Substitutions in a minibinder modelled against a Chloroflexota response regulator

A tyrosine projects from one helix of the target, a DNA-binding response regulator from unclassified Chloroflexota, and meets both helices of a 66-residue minibinder. All structures here are computed, and every verdict on binding is a prediction drawn from a modelled interface, not a measurement.

Target sequence, possibly one domain of the protein: MSKILLVEDDADILDLTAYVLRRERYIVIEARDGAQALRRWKTDRPDIIVLDLGLPSLDGFEVLRQIREEEEETPILVLTGRRDAKDLLRCFNLGTDDFLPKPFEFRELSVRIRAILRRAGKRHREEAEPRVQVEGLNLDPETYEVSWRGQSVRLTPTEFRILYLLATNAGHVVPASRLYTYVWGSEGGDANALRSHISHIRRKLEIDGSGPGKITSVPAVGYVLRPEAPSVPAAPAARVPAPEPTPLPIARPSLPAARLAPATVMLATSEATASSD

Starting binder: DEELDSAIEQGKEVLKEDIEDYKAQLQVVKEEGGKGAIKMAEEMREAIIYLKNLLKKMIKRQRASQ

Co-folded model of the target and the binder:
Amino acid sequence: MSKILLVEDDADILDLTAYVLRRERYIVIEARDGAQALRRWKTDRPDIIVLDLGLPSLDGFEVLRQIREEEEETPILVLTGRRDAKDLLRCFNLGTDDFLPKPFEFRELSVRIRAILRRAGKRHREEAEPRVQVEGLNLDPETYEVSWRGQSVRLTPTEFRILYLLATNAGHVVPASRLYTYVWGSEGGDANALRSHISHIRRKLEIDGSGPGKITSVPAVGYVLRPEAPSVPAAPAARVPAPEPTPLPIARPSLPAARLAPATVMLATSEATASSD
Amino acid sequence: DEELDSAIEQGKEVLKEDIEDYKAQLQVVKEEGGKGAIKMAEEMREAIIYLKNLLKKMIKRQRASQ
């Protein structure tokens, strides 16, 4: 079962959210402040961190910064208020993998967590994606290693997948909807989030807005990694704006027998297993 | 407040459904009996109490925010 570190300083909301996530068959590790979050991250090694930034008593930006200074691998999903656009940009600049604006449906939280964990799991179980070489940029999807001009660079899983899709399509515009689907599993994405990840990639690889091998924004369409080759992408026939994604139906996950997880766990510990069928 | 109210409303619905499911399962365990049924029934009652207390907290929080 996947382990979630849930960081929320409101005890009642923490209890409620943890219950909902355990109902989805996650192991939930709870933290009510930054010190607990960092300690549990190191001790319990969660598969994903769900970090609520909405409360002033929790320095979520400092938690995020410290984790990313030590590693880029653990996915981080930020829960944030819609009125904190500056804080959102700060989170992406610090290396957040995704965000979920409040208010949100618990089902949407579950869908986002599942999508992030699936992407992280693909490093270990997906059929080998080919290595990509583009003008001194080398990408190894098996190890998530990146080298640029002979120097190794560490990217977050999200940053790597963005760059990988751009590099495999070098010279051709990749629509934003395709980036959202490939990276987050949903055509409905946040343009600010994508822009922040692109900015991080540019900074970490020292790719500026000049010269070959740059990432260029194509307004209202998407992004392109331009190699040194002189052929400006004539663009594939698919220069149309991505069709508006049909939102997934907002339906609660069915209540599986796993919804009884607390009772099921209790039943599993009972000596009264009559079913040695 | 808006985010709090949304989480509470969704949470109340989930808790109510789960309480009813535990009550239904408790009834099955009580009717079938068997060895270990006493321990299983006790654990289900404790779960129901926990969920009811959490539901009461959510209701109280919602009224305080109005």
């Amino acid at each position: 079962m996947s382990k979630i570190l849930l960081v929320e300083d409101d005890a009642d909301i923490l209890d409620l959210t943890a219950y909902v996530l355990r109902r989805e068959r996650y192991i939930v590790i709870e933290a009510r402040d930054g010190a607990q979050a960092l300690r549990r991250w190191k001790t319990d090694r969660p598969d994903i961190i769900v970090l609520d930034l909405g409360l002033p008593s929790l320095d979520g930006f400092e938690v995020l910064r410290q984790i990313r200074e030590e590693e880029e691998e653990t996915p981080i999903l930020v829960l944030t208020g819609r009125r904190d656009a500056k804080d959102l940009l700060r989170c992406f600049n610090l290396g957040t993998d995704d965000f979920l604006p409040k208010p949100f449906e618990f089902r949407e939280l579950s869908v986002r967590i599942r999508a992030i964990l699936r992407r992280a799991g693909k490093r270990h179980r997906e059929e080998a994606e080919p290595r990509v070489q583009v003008e001194g940029l080398n990408l190894d999807p098996e190890t998530y290693e990146v080298s640029w001009r002979g120097q190794s660079v560490r990217l977050t899983p999200t940053e790597f997948r963005i760059l990988y899709l751009l590099a495999t399509n070098a010279g051709h515009v990749v629509p934003a909807s395709r980036l959202y689907t490939y990276v987050w599993g949903s055509e409905g994405g946040d343009a600010n989030a994508l822009r922040s990840h692109i900015s991080h990639i540019r900074r970490k690889l020292e790719i500026d807005g000049s010269g070959p091998g740059k990432i260029t924004s194509v307004p209202a369409v998407g992004y392109v990694l331009r190699p040194e080759a002189p052929s400006v992408p004539a663009a594939p026939a698919a220069r149309v704006p991505a069709p508006e994604p049909t939102p997934l139906p907002i339906a609660r996950p069915s209540l599986p027998a796993a919804r009884l997880a607390p009772a099921t766990v209790m039943l599993a510990t009972s000596e009264a297993t009559a079913s040695s069928d | 407040d808006e985010e709090l109210d949304s989480a509470i409303e969704q949470g109340k619905e989930v808790l109510k459904e789960d309480i009813e499911d535990y009550k239904a399962q408790l009834q099955v365990v009580k009717e079938e009996g068997g060895k270990g049924a006493i321990k299983m029934a006790e654990e289900m009652r404790e779960a129901i109490i926990y969920l009811k207390n959490l539901l009461k907290k959510m209701i109280k929080r919602q009224r305080a925010s109005q």

That tyrosine is target Y19. Its helix also carries target D12, D15, L16 and R23, and the site extends to target D10 and the segment from K102 to F106. Below, target residues are always marked as such, and the rest belong to the binder. Each mutant is made from, and compared with, the best design so far, called the working design.

The first mutant is A7S+L54R. A7, in helix 1, grazes target L16 and F106, while L54, in helix 2, grazes target D15 and L16. The predicted effect is negative. The mutant cannot be placed reliably, so its contacts are unknown. Polar groups may be unwelcome beside target L16, but the two substitutions cannot be separated.

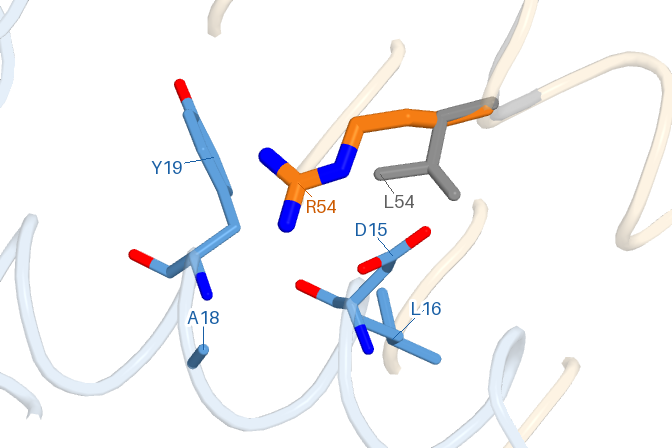
L54R overlaid on the earlier pose near target D15, L16 and Y19, with the old side chain gray, the new one orange and target residues blue. Only one of the repeated predictions is pictured each time, with dashes for its possible hydrogen bonds; the discussion ignores those that don't recur across predictions.

Q10R changes a helix 1 glutamine that hydrogen-bonds to the backbone of target F104 and F106 and rests against target E105 and F106. Its predicted effect is also negative, and the binding geometry is again uncertain. Arginine is longer and cannot accept a hydrogen bond through its side chain, so it may be unable to reproduce the amide's fit.

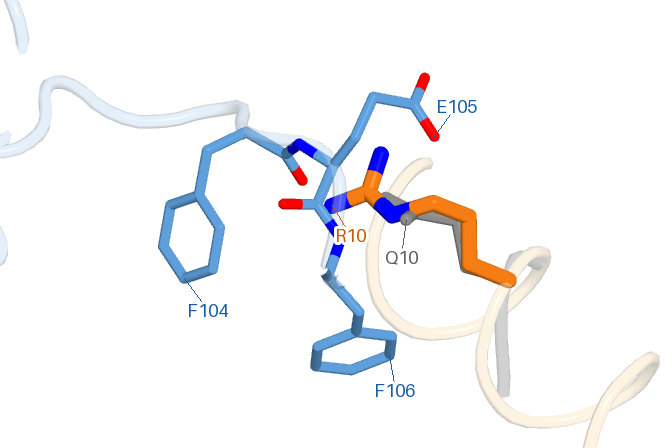
Q10R overlaid on the earlier pose beside target F104, E105 and F106.

E43K reverses the charge of a helix 2 residue lying against target M266. The prediction is negative, with no dependable pose. The original contact does not explain why, and the starting binder remains the working design.

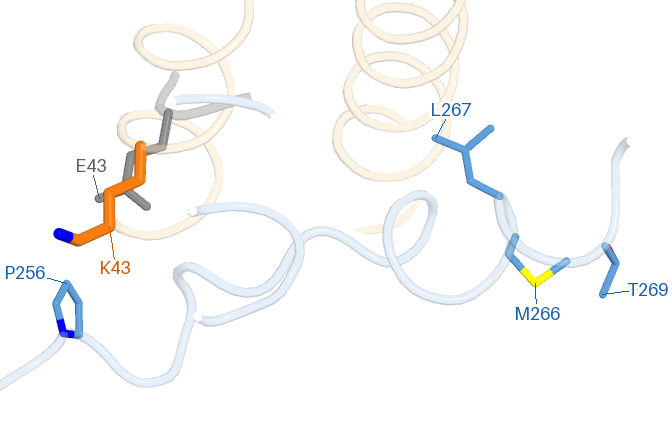
E43K with target P256, M266, L267 and T269.

In S6F+A47L, the helix 1 serine only brushes target P103 and F104, and the helix 2 alanine has no lasting target contact. The predicted effect is strongly positive, and this becomes the working design. The binder repositions, with F6 lying across target P103, F104 and E105 and L47 just reaching target V265. An aromatic ring plausibly covers this proline and phenylalanine surface better than serine does, though L47 may share the credit.

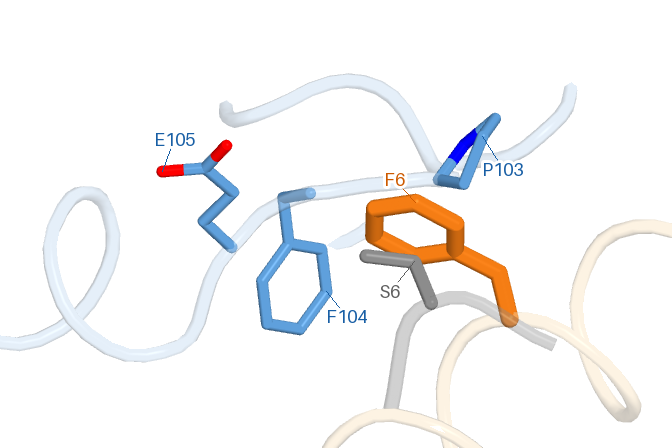
S6F beside target P103, F104 and E105.

Q10I+E46D replaces the glutamine bonded to the target backbone, together with a helix 2 glutamate that has no regular partner on the target. Here the predicted effect is negative. I10 still meets target F106 but loses the hydrogen bonds, D46 stays unengaged, and M58 leaves target L16. The likely cost is that a hydrocarbon side chain cannot satisfy backbone polar groups.

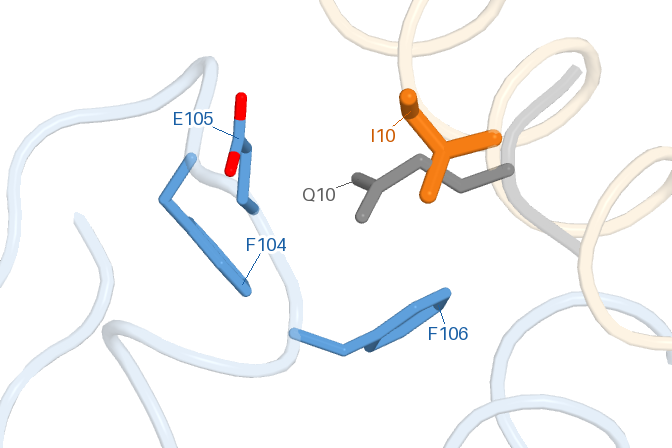
Q10I beside target F104, E105 and F106.

D21A+M44Y alters D21, which makes no persistent target contact from helix 1, and M44, which skims target L260 and A263 from helix 2. The modelled effect is positive, and both substitutions are carried forward. Neither new residue holds a contact, and M58 slips off target L16 as the binder moves. The contacts do not account for the gain.

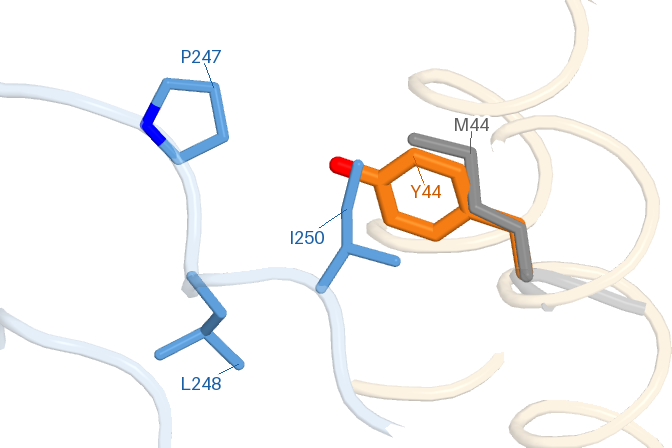
M44Y near target P247, L248 and I250, with the old binder overlaid on the new pose.

Both substitutions of E3D+D18W fall in helix 1. E3 lies against target K102, while D18 hydrogen-bonds to target Y19 and forms a salt bridge with target R23. The pair has a negative predicted effect. D3 gains a salt bridge to target K102, but W18 offers target Y19 and R23 only surface contact. In the altered pose V14 reaches target V20, and L47 and Y50 reach target Y19. Meanwhile L4 leaves target I13, L15 leaves target L16, and Q10 loses its bond to target F104. The added packing apparently does not repay these losses.

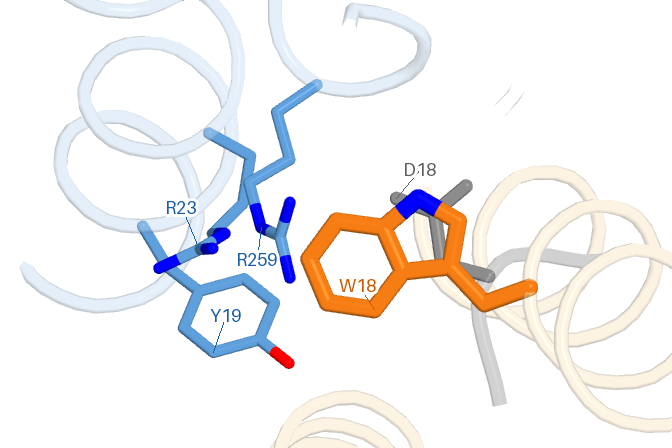
D18W with target Y19, R23 and R259.

F6L+A7P changes the ring covering target P103 to E105 and the adjacent alanine, which lightly touches target I13, L16 and F106. The result is a large negative predicted effect. L6 keeps target P103 and F104 but not E105, and P7 meets target F106. The binder shifts, bringing I8 to target I13 and M58 to target L16 while breaking the bond from Q10 to target F104. Leucine covers less surface and proline tends to distort a helix, so either could be responsible.

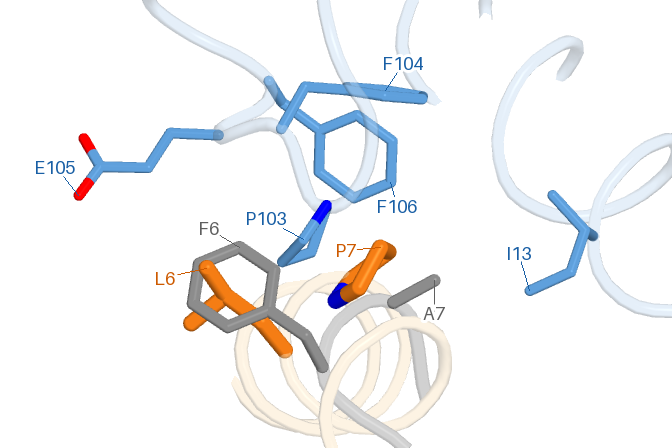
F6L+A7P with target I13 and P103 to F106.

E3A shortens the glutamate resting against target K102. The predicted effect is positive, and A3 joins the working design. After some movement of the binder, the alanine contacts both target K102 and P103. A small, helix-favoring side chain may let this end of helix 1 settle closer to the loop, and a negative charge seems unnecessary despite the nearby lysine.

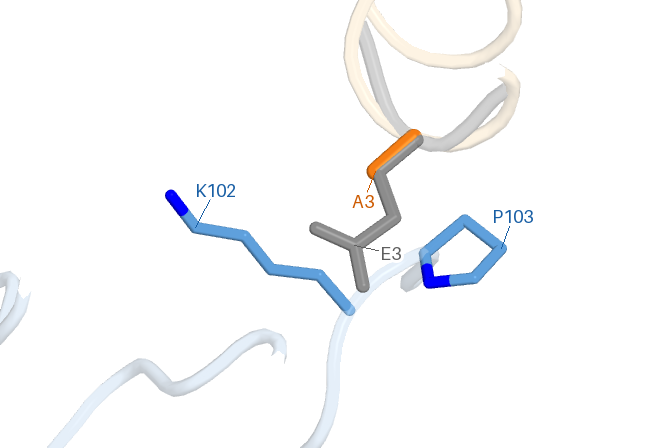
E3A beside target K102 and P103, with the old binder overlaid on the new pose.

Y22H exchanges a helix 1 ring that by now only grazes target Y19. The prediction comes out negative. H22 grazes the same residue, and the adjusted pose adds contact between V14 and target R23 and a salt bridge between E43 and target R259. These contacts leave the decline unexplained.

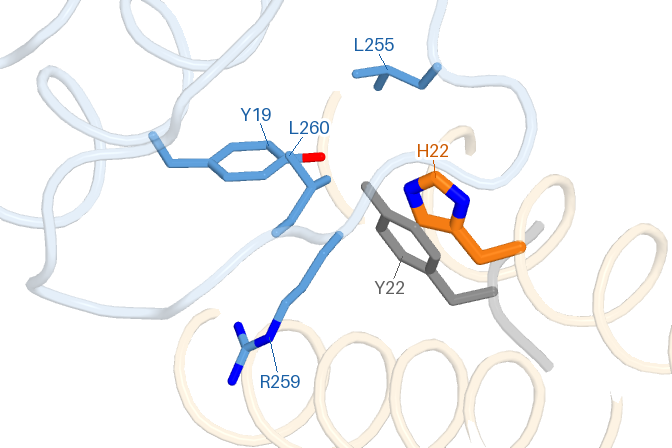
Y22H with target Y19, L255, R259 and L260.

F6W+E46D enlarges the ring on target P103 to E105 and shortens the unengaged E46. Its predicted effect is strongly negative. W6 retains target P103 and F104 but loses E105, D46 finds no partner, and M58 returns to target L16 as the binder shifts. The larger ring may fit the loop poorly. However, E46D also appeared in Q10I+E46D and could contribute to both declines.

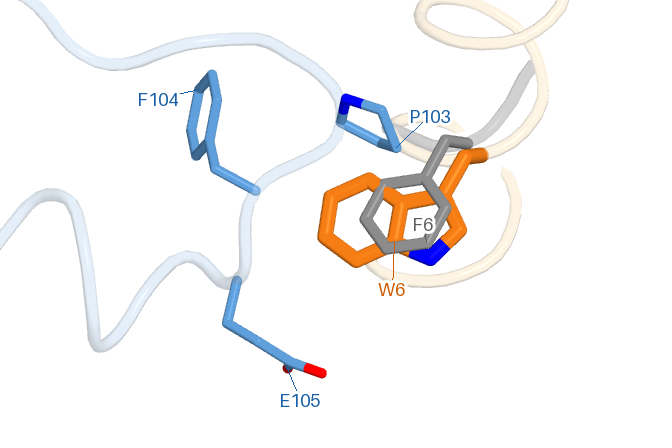
F6W beside target P103, F104 and E105, with the old binder overlaid on the new pose.

In V14I+K57R, the helix 1 valine makes glancing contact with target Y19, V20, R23 and F106, and the helix 2 lysine lies against target D12. The computed effect is positive, and the working design takes both substitutions. The pose adjusts, I14 settles against target R23 and F106, and M58 regains target L16. R57 forms salt bridges with target D12 and D15, lies along the latter, and hydrogen-bonds to the backbone of target A11. Arginine's broad charged group suits neighboring carboxylates, and isoleucine adds nonpolar bulk, so both may help.

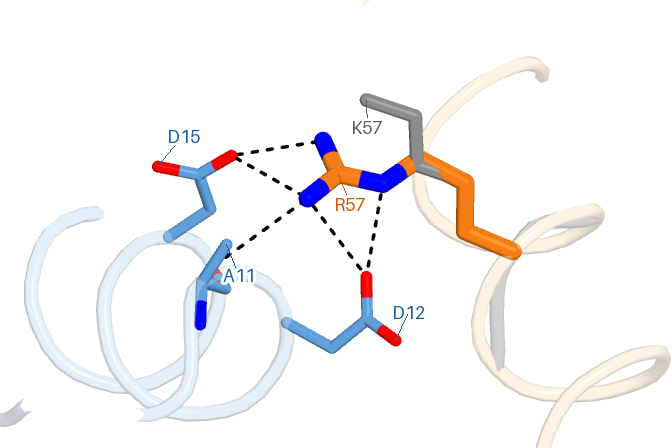
K57R beside target A11, D12 and D15, with the old binder overlaid on the new pose.

M40E+R61K involves two helix 2 residues: M40, with no sustained target contact, and R61, salt-bridged to target D10 and D12. The predicted effect is roughly neutral, and the working design is retained. K61 preserves the salt bridges and rests against target D12 and I13, E40 makes no lasting contact, and a shift costs D18 its packing against target Y19. Positive charge appears to matter more at position 61 than the particular side chain.

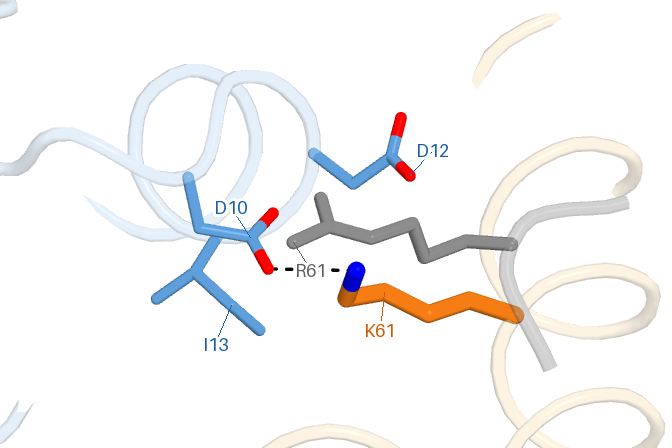
R61K with target D10, D12 and I13.

Y50R+L54Q changes helix 2 where Y50 brushes target D15 and L54 now sits against it. The prediction is markedly negative. R50 finds no stable partner, and Q54 only skims target D15 and L16. As the binder moves, R57 loses its bond to target A11 and its packing against target D15, and M58 leaves target L16. The original residues may seat the helix so that these neighboring contacts can form.

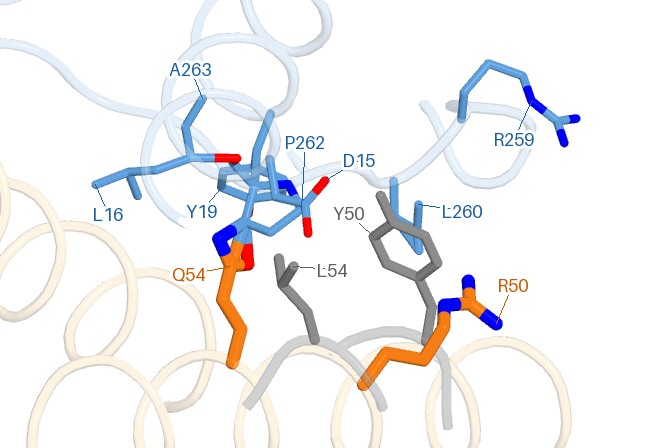
Y50R+L54Q with nearby target residues including D15, L16 and Y19.

Q10L+V28A replaces the glutamine bonded to the backbone of target F104 and F106, along with a helix 1 valine resting on target T273. A large negative effect is predicted. L10 still lies against target E105 and F106 but cannot make the hydrogen bonds. A28 loses target T273, and D18 no longer lies against target Y19 in the shifted pose. The missing amide is a likely cause, consistent with Q10R and Q10I, although V28A may add to the loss.

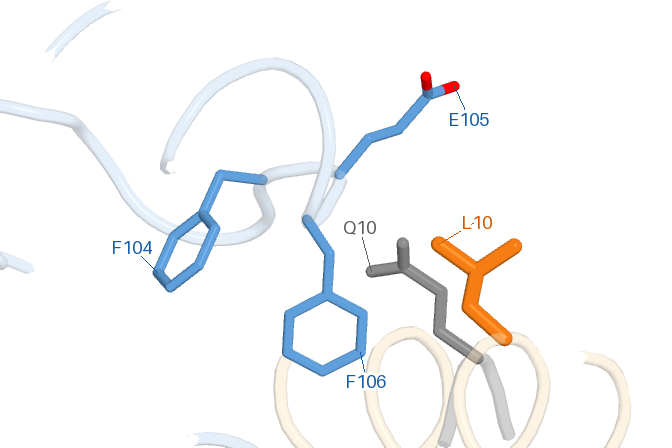
Q10L beside target F104, E105 and F106.

F6A+L54I removes the ring from target P103 to E105 and changes the branching of the leucine on target D15. The predicted effect is negative by a wide margin. A6 has no lasting contact and I54 hardly reaches target D15. The binder moves, and R57 again loses its bond to target A11 and its packing against target D15. Both ends of the interface appear loosened, so neither substitution can be blamed alone.

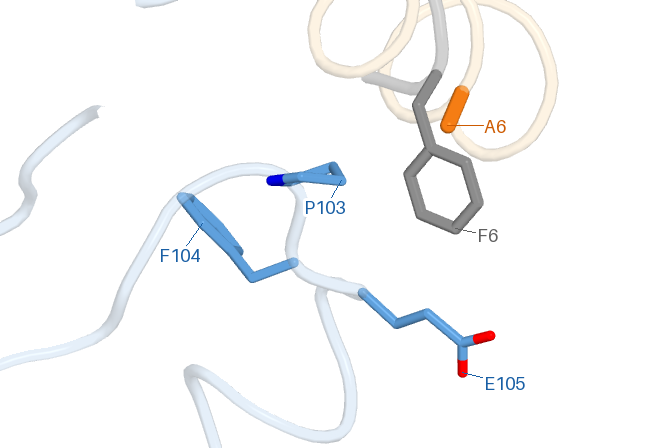
F6A beside target P103, F104 and E105.

The best design overall carries E3A+S6F+V14I+D21A+M44Y+A47L+K57R. It is predicted to bind far better than the starting binder, and its interface is modelled with confidence.

Final binder: DEALDFAIEQGKEILKEDIEAYKAQLQVVKEEGGKGAIKMAEEYRELIIYLKNLLKRMIKRQRASQ

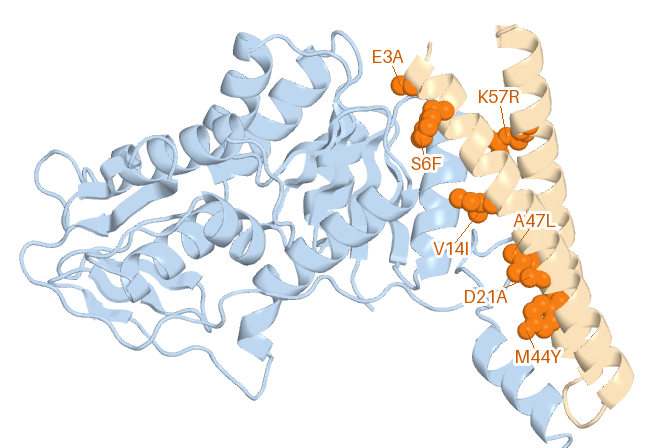
The final complex, with the target pale blue, the binder pale orange and side chains that differ from the start as orange spheres.

Along helix 1, the predictions favor alanine at position 3 beside target K102 and P103, phenylalanine at 6 across target P103 to E105, and glutamine at 10 for the backbone of target F104 and F106. They also favor isoleucine at 14 against target R23 and F106, and aspartate at 18 to bond with target Y19 and R23. L4 on target I13, L15 and L51 on target Y19, and M58 on target L16 supply nonpolar contact but were never varied. Along helix 2, the predictions favor leucine at 54 against target D15 and positive charge facing target D10, D12 and D15, with arginine at 57 and either arginine or lysine at 61.

The predictions argue against replacing Q10, resizing F6, exchanging L54, putting proline at 7 or trading D18 for a bulky ring. They also disfavor E43K and Y22H, for reasons the contacts do not reveal. Most of these preferences rest on paired substitutions, so their assignment to single positions remains an inference.